The target is a thioesterase, an enzyme that hydrolyses thioester bonds, and the binder is a nanobody.

Target sequence: MSPRKSTTQAKLAEAPVANEATGTADATSKGGSDAALFVATLDVRWRDLDAFNHVNNANYLTYLEEARLQWLKGVREWFSETAMPVLAASTLNYRQSIAWPASLHIELRRERLGNSSITLAHRIVDADDTSRLYCDGHVVLVWMNPITGKPVSLPEAIRVAANEHKSD

Starting nanobody: QVQLVQSGGGLVQAGGSLRLSCAASVRWSSILDEGWYRQAPGKQRELVADIFKTGSTMYADSGKGRFTISRDNAKNTVYLQMNRLKPEDTAVYYCHAIRLRGMFTFAWGQGTQVTVSS

The two are predicted to dock like this:
């Protein structure tokens, strides 16, 4: 398949895509931690639905944005006046449609740490049946100095948080 | 420029309750969340409670079960109801809003003192 534009705009009015395609790729793409860094919980809202009674594809981005913000808000000193996160890249694979009502678990895993960046792998699963995968992919966050417009080193708190396991 | 104006706070005995309010001067269409932080003397500022644009809420462990955040969109106001207050809740409380306009930007309220006497 060509390097599709990671389009998030494809609407699936038909049957959901099968979600078993990630088996071998999962083994090779797990270069970082296997344990989830963070799991956000979110309930689907009635207003999130499109005319086909499914969550609008654009709202998957909203759910992922909220999950990242929930994680960041738990990290003391995740930003400063000279170091602010920016979303640099996003890749989404729509696996199954989400209908209302649903409760979601949004799993974040550290895939890669760079000097200025973190790559987070994400999965949206059903909170009541975690084998039901709705969406997977990854995002790249870059810390930028908003005054200079240039990347800066990751805050130490982010490096520490990105290497923690959820234990207590 | 958006301003957050706080009200409420003050002195209360342990076990008492206070409600903090945070009103926005105008409503930002791209606000992602609104919430409360606090800073006790000699300590770093910490998150207390947050409400996201989706309606989801988040609470720090120190106030979980005692504090409730809510939002009145018609009044552009966020409330923090604090019950069963303890002396360790004594701090300056700041409301906070985050919006995304290409990059994260934020606004802080002016701060209000909460003092819980034993």

The site centres on a target helix bearing Glu65, Glu66, Leu69, Gln70, Leu72 and Lys73, flanked by loop residues Trp78 and Phe79 and strand residues Met84 to Val86. Numbering is sequential along each chain, not by an antibody scheme. All structures and binding changes here are computed, not measured. Each mutant is made from, and compared with, the best design so far, called the reference.

## Mutant 1

Problem: Should editing the nanobody's CDR1 Asp33 to Glu weaken binding, or not?

Solution: Yes, predicted binding is far worse. Asp33 lies against target Leu69 and forms a salt bridge with Lys73. Glu keeps the charge but yields no reliable pose, suggesting that length matters here.

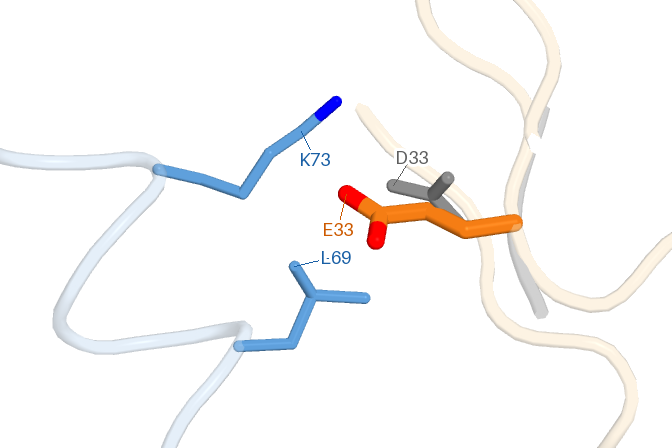
Asp33 to Glu, overlaid on the earlier pose near target Leu69 and Lys73, with the old side chain gray, the new orange and the target blue. These views use one predicted model apiece and draw its polar contacts as dashes; only those that persist from model to model count as bonds in the text.

## Mutant 2

Problem: Summarise the consequence of editing CDR2 Thr54 to Ser.

Solution: Enhanced binding is predicted. Thr touches and hydrogen-bonds to target Glu66. Ser keeps that bond and adds a backbone one, perhaps because losing the methyl lets the loop settle. Binder Ser56 loses its Glu66 bond, while Phe52 gains target Lys73 and Leu100 gains Glu65. This becomes the reference.

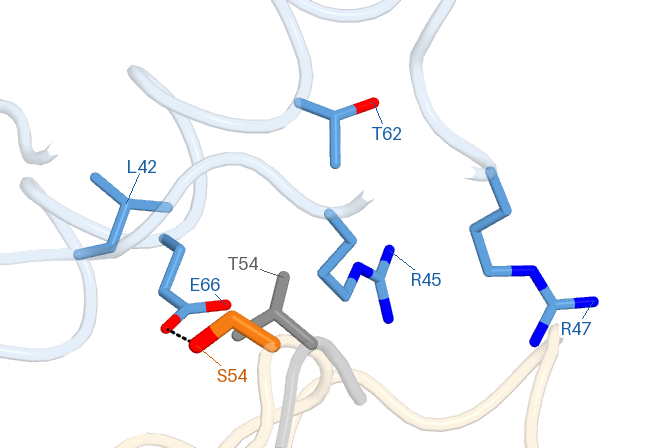
Thr54 to Ser, with target Arg45, Thr62 and Glu66.

## Mutant 3

Problem: Is binding preserved, improved or reduced by editing Lys53 to Arg and Ser54 to Thr in CDR2?

Solution: Reduced, in the prediction. Arg53, like Lys, only grazes target Arg45. Thr54 gives up the backbone bond to target Glu66, although binder Ser56 regains its bond. Undoing the previous edit probably contributes, but Arg53's share is unknown.

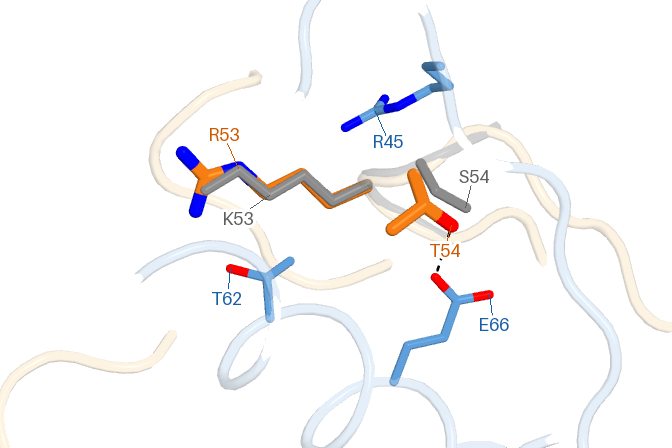
Lys53 to Arg and Ser54 to Thr, overlaid on the new pose near target Arg45, Thr62 and Glu66.

## Mutant 4

Problem: What is the expected effect of editing CDR2 Phe52 to Ile and CDR3 Phe106 to Met?

Solution: Binding is expected to diminish greatly. Phe52 covers target Glu66, Leu69, Gln70 and Lys73, while Phe106 meets Trp78, Phe79 and Met84. With both rings gone, no dependable pose emerges, and neither edit can be blamed alone.

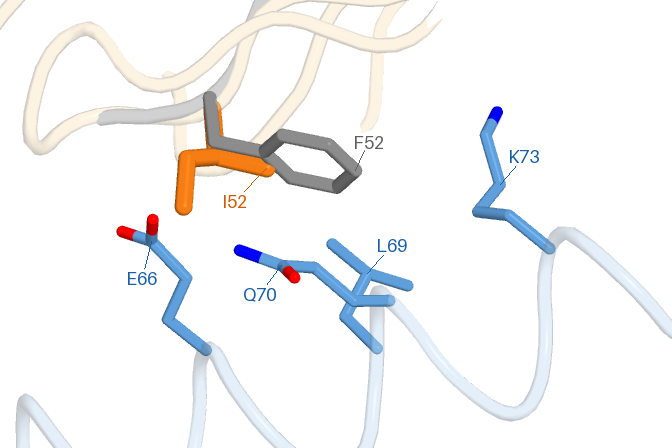
Phe52 to Ile, overlaid on the earlier pose near target Glu66, Leu69, Gln70 and Lys73.

## Mutant 5

Problem: Should editing CDR3 Phe104 to Ile weaken binding, or not?

Solution: Yes, it should bind worse than the reference. Phe rests on target Leu72, Trp78 and Pro85, whereas Ile makes no lasting contact. Binder Ile98 and Met103 lose contacts too. Hydrophobicity alone seems insufficient here.

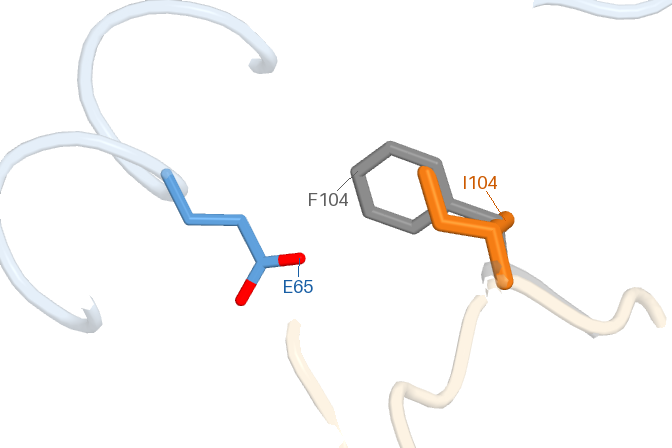
Phe104 to Ile, overlaid on the new pose with target Glu65.

## Mutant 6

Problem: Summarise the consequence of editing CDR2 Phe52 to Ser.

Solution: Sharply reduced binding is predicted. The ring's contacts along the target helix give way to an uncertain pose. This edit isolates position 52, which apparently needs a broad nonpolar surface that Ser cannot supply.

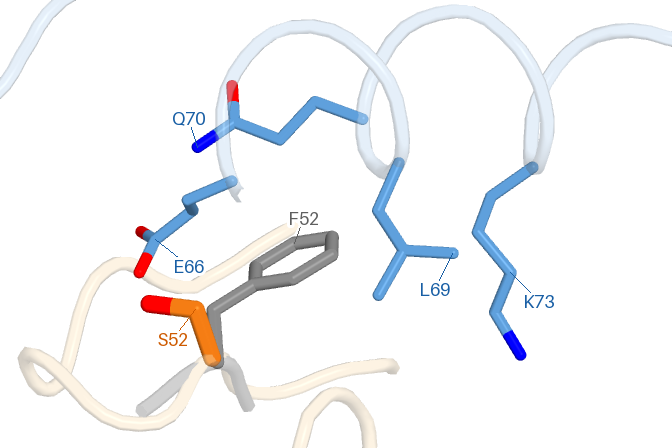
Phe52 to Ser, overlaid on the earlier pose near target Glu66, Leu69, Gln70 and Lys73.

## Mutant 7

Problem: Is binding preserved, improved or reduced by editing CDR1 Leu32 to Ala?

Solution: Roughly preserved, as modelled. Leu leans on target Glu65 and Leu69, while Ala only brushes Leu69, so this packing seems dispensable. The reference keeps Leu.

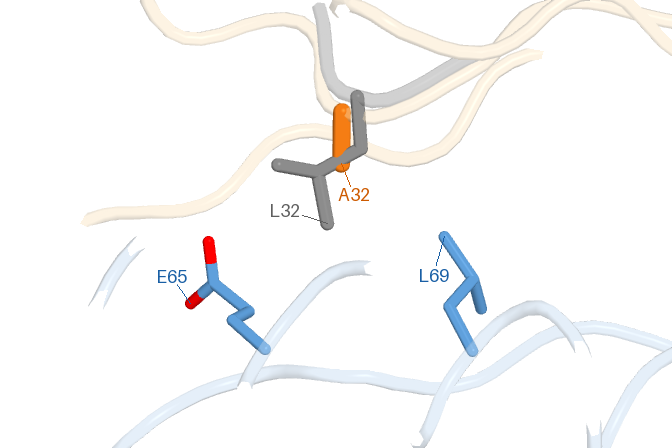
Leu32 to Ala, with target Glu65 and Leu69.

## Mutant 8

Problem: What is the expected effect of editing CDR1 Asp33 to Ile?

Solution: Binding is expected to fall steeply. Ile cannot replace the salt bridge to target Lys73, and no convincing pose results. Together with the Glu mutant, this suggests that both charge and short reach matter.

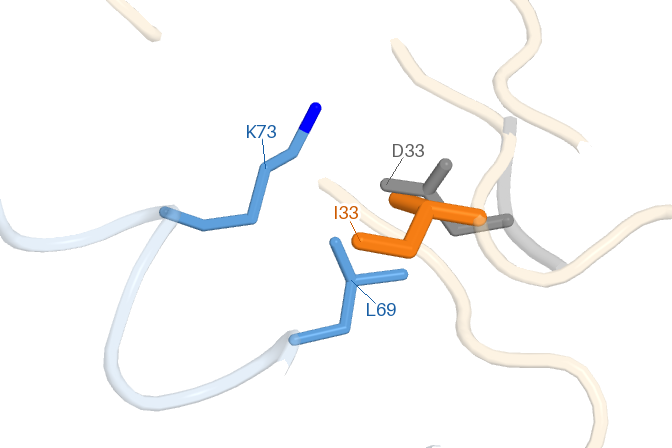
Asp33 to Ile, overlaid on the earlier pose near target Leu69 and Lys73.

## Mutant 9

Problem: Should editing Phe104 to Thr and Phe106 to Ala in CDR3 weaken binding, or not?

Solution: No, predicted binding is about the same. Thr104 loses target Leu72 but keeps Trp78 and Pro85, hydrogen-bonding to the latter's backbone. Ala106 retains only Phe79. The nanobody shifts, bringing its Ile98 and Leu100 onto target Leu69 and its Arg101 backbone to Glu65, which may compensate. Neither edit is kept.

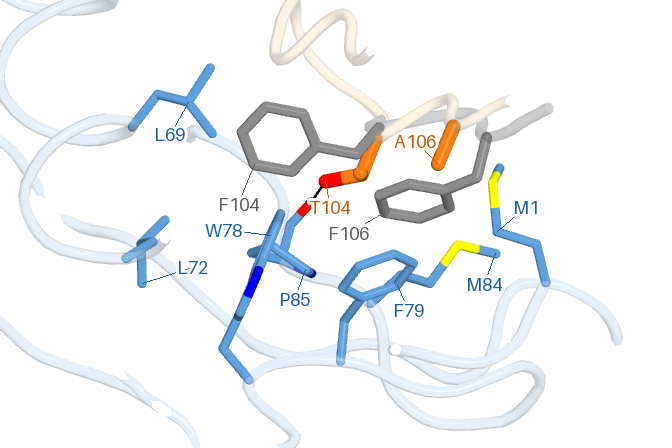
Phe104 to Thr and Phe106 to Ala, with target Leu72, Trp78, Phe79, Met84 and Pro85.

## Mutant 10

Problem: Summarise the consequence of editing CDR2 Met58 to Thr.

Solution: Greatly reduced binding is predicted. Met lies against target Gln70, and with Thr the complex cannot be placed reliably. A short, branched side chain may not reach, though that contact alone hardly explains so large a loss.

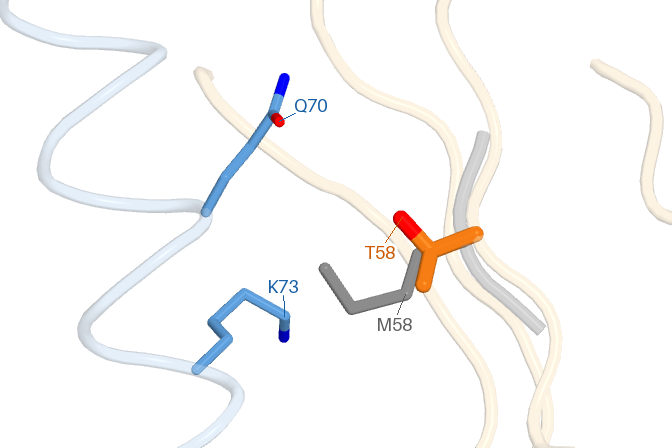
Met58 to Thr, overlaid on the earlier pose near target Gln70 and Lys73.

## Mutant 11

Problem: Is binding preserved, improved or reduced by editing CDR2 Ser56 to Tyr?

Solution: Essentially preserved, in the prediction. Ser only skims the target, whereas Tyr packs against Gln70. The pose moves and binder Ile98 leaves target Lys73, possibly cancelling the gain. Ser stays.

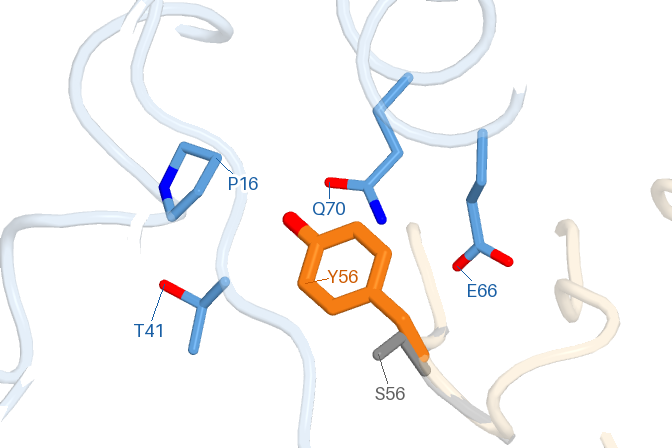
Ser56 to Tyr, overlaid on the new pose near target Thr41, Glu66 and Gln70.

## Mutant 12

Problem: What is the expected effect of editing CDR3 Phe104 to Trp?

Solution: Binding is expected to improve greatly. Trp keeps target Leu72, Trp78 and Pro85, extends to Leu69 and Glu65, and hydrogen-bonds to Glu65. The indole seems to suit a hydrophobic patch with an acidic rim, offering both a wide face and an NH donor. Among other rearrangements, binder Ser56 bonds to the target Thr41 backbone. This becomes the reference.

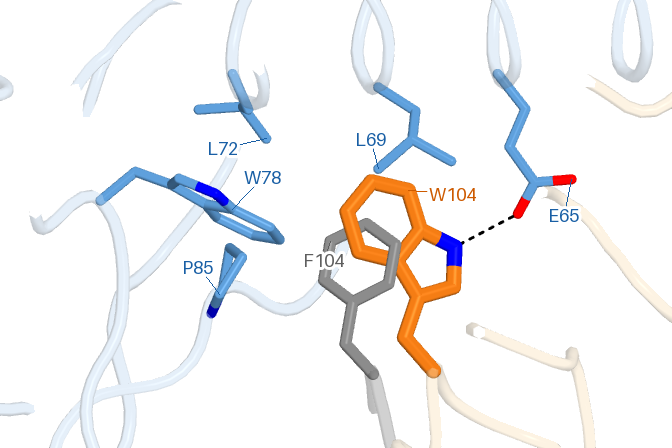
Phe104 to Trp, with target Glu65, Leu69, Leu72, Trp78 and Pro85.

## Mutant 13

Problem: Should editing CDR3 Trp104 to Tyr weaken binding, or not?

Solution: Yes, the prediction is worse than the reference. Tyr retains only target Pro85 and loses the Glu65 bond. It too is an aromatic donor, so the indole's size and geometry probably matter.

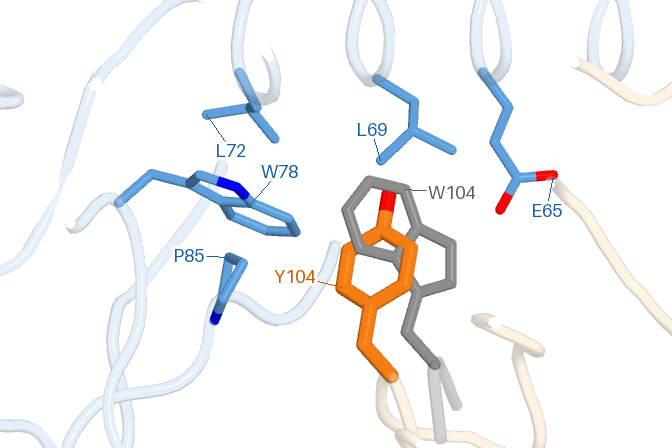
Trp104 to Tyr, with target Glu65, Leu69, Leu72, Trp78 and Pro85.

## Mutant 14

Problem: Summarise the consequence of editing CDR2 Gly55 to Asp.

Solution: Predicted binding is about unaltered. Gly sits at the fringe of target Arg45, but Asp forms no stable contact despite the complementary charge, and the pose shifts. Gly stays.

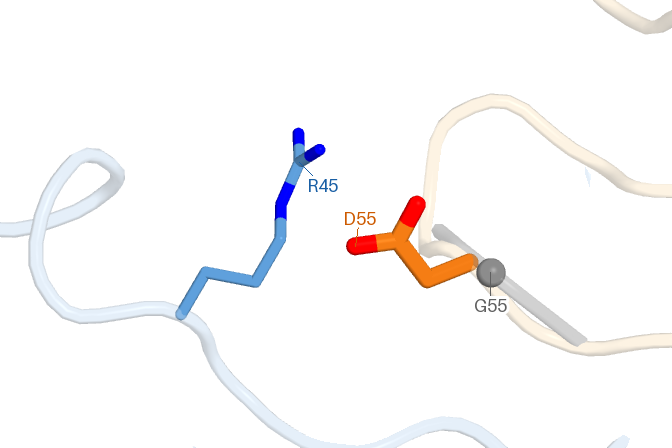
Gly55 to Asp, with target Arg45.

## Mutant 15

Problem: Is binding preserved, improved or reduced by editing Leu100 to Arg and Phe106 to Met in CDR3?

Solution: Improved, as modelled. Leu100 hardly meets target Glu65, whereas Arg forms a salt bridge with it. Met106 keeps Phe's contacts with target Trp78, Phe79 and Met84. The charge pair is a plausible cause, but neither edit is tested alone. Both enter the reference.

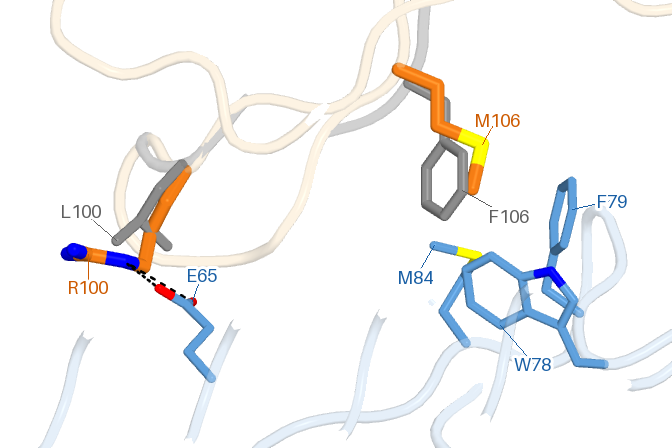
Leu100 to Arg and Phe106 to Met, with target Glu65, Trp78, Phe79 and Met84.

## Mutant 16

Problem: What is the expected effect of editing Arg100 to Tyr and Trp104 to Tyr in CDR3?

Solution: Binding is expected to diminish greatly. Tyr100 loses the salt bridge to target Glu65, and Tyr104 again holds only Pro85. The steeper drop than with Tyr104 alone suggests that both edits contribute, although the references differ.

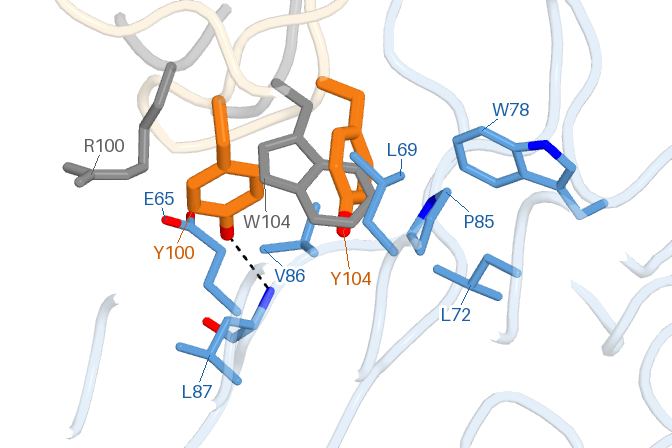
Arg100 to Tyr and Trp104 to Tyr, with target Glu65, Leu69, Trp78, Pro85 and Val86.

## What the predictions favor

The best design is mutant 15, carrying Thr54 to Ser, Leu100 to Arg, Phe104 to Trp and Phe106 to Met. Its interface is confidently modelled, and it is predicted to bind far better than the start.

Final nanobody: QVQLVQSGGGLVQAGGSLRLSCAASVRWSSILDEGWYRQAPGKQRELVADIFKSGSTMYADSGKGRFTISRDNAKNTVYLQMNRLKPEDTAVYYCHAIRRRGMWTMAWGQGTQVTVSS

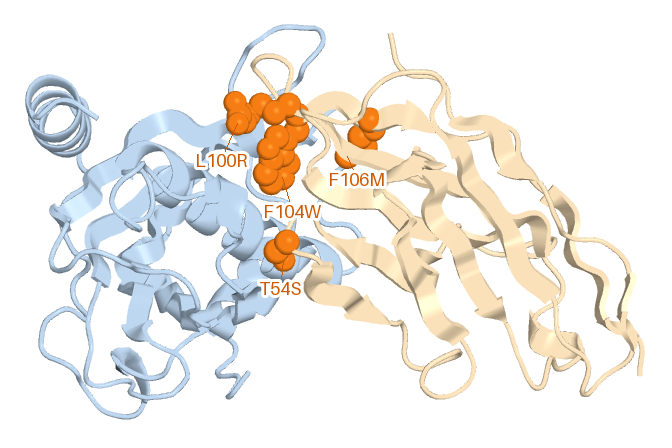
The final complex, with the target pale blue, the nanobody pale orange and the changed side chains as orange spheres.

The predictions favor a binder that covers the helix's nonpolar surface and partners its charges. On the binder, that means a short acid at 33, joining Asp50 at target Lys73; Phe at 52 across the helix; Ser at 54 for Glu66; and long, flexible Met at 58 against Gln70. In CDR3, they favor Trp at 104, spanning target Glu65 to Pro85, and the combination of Arg100 at Glu65 with Met106 at Trp78, Phe79 and Met84.

Binder positions 32, 55 and 56 tolerate the edits tried, without gain. The predictions argue against lengthening or neutralising Asp33, shrinking Phe52 or Met58, and placing Ile or Tyr at 104.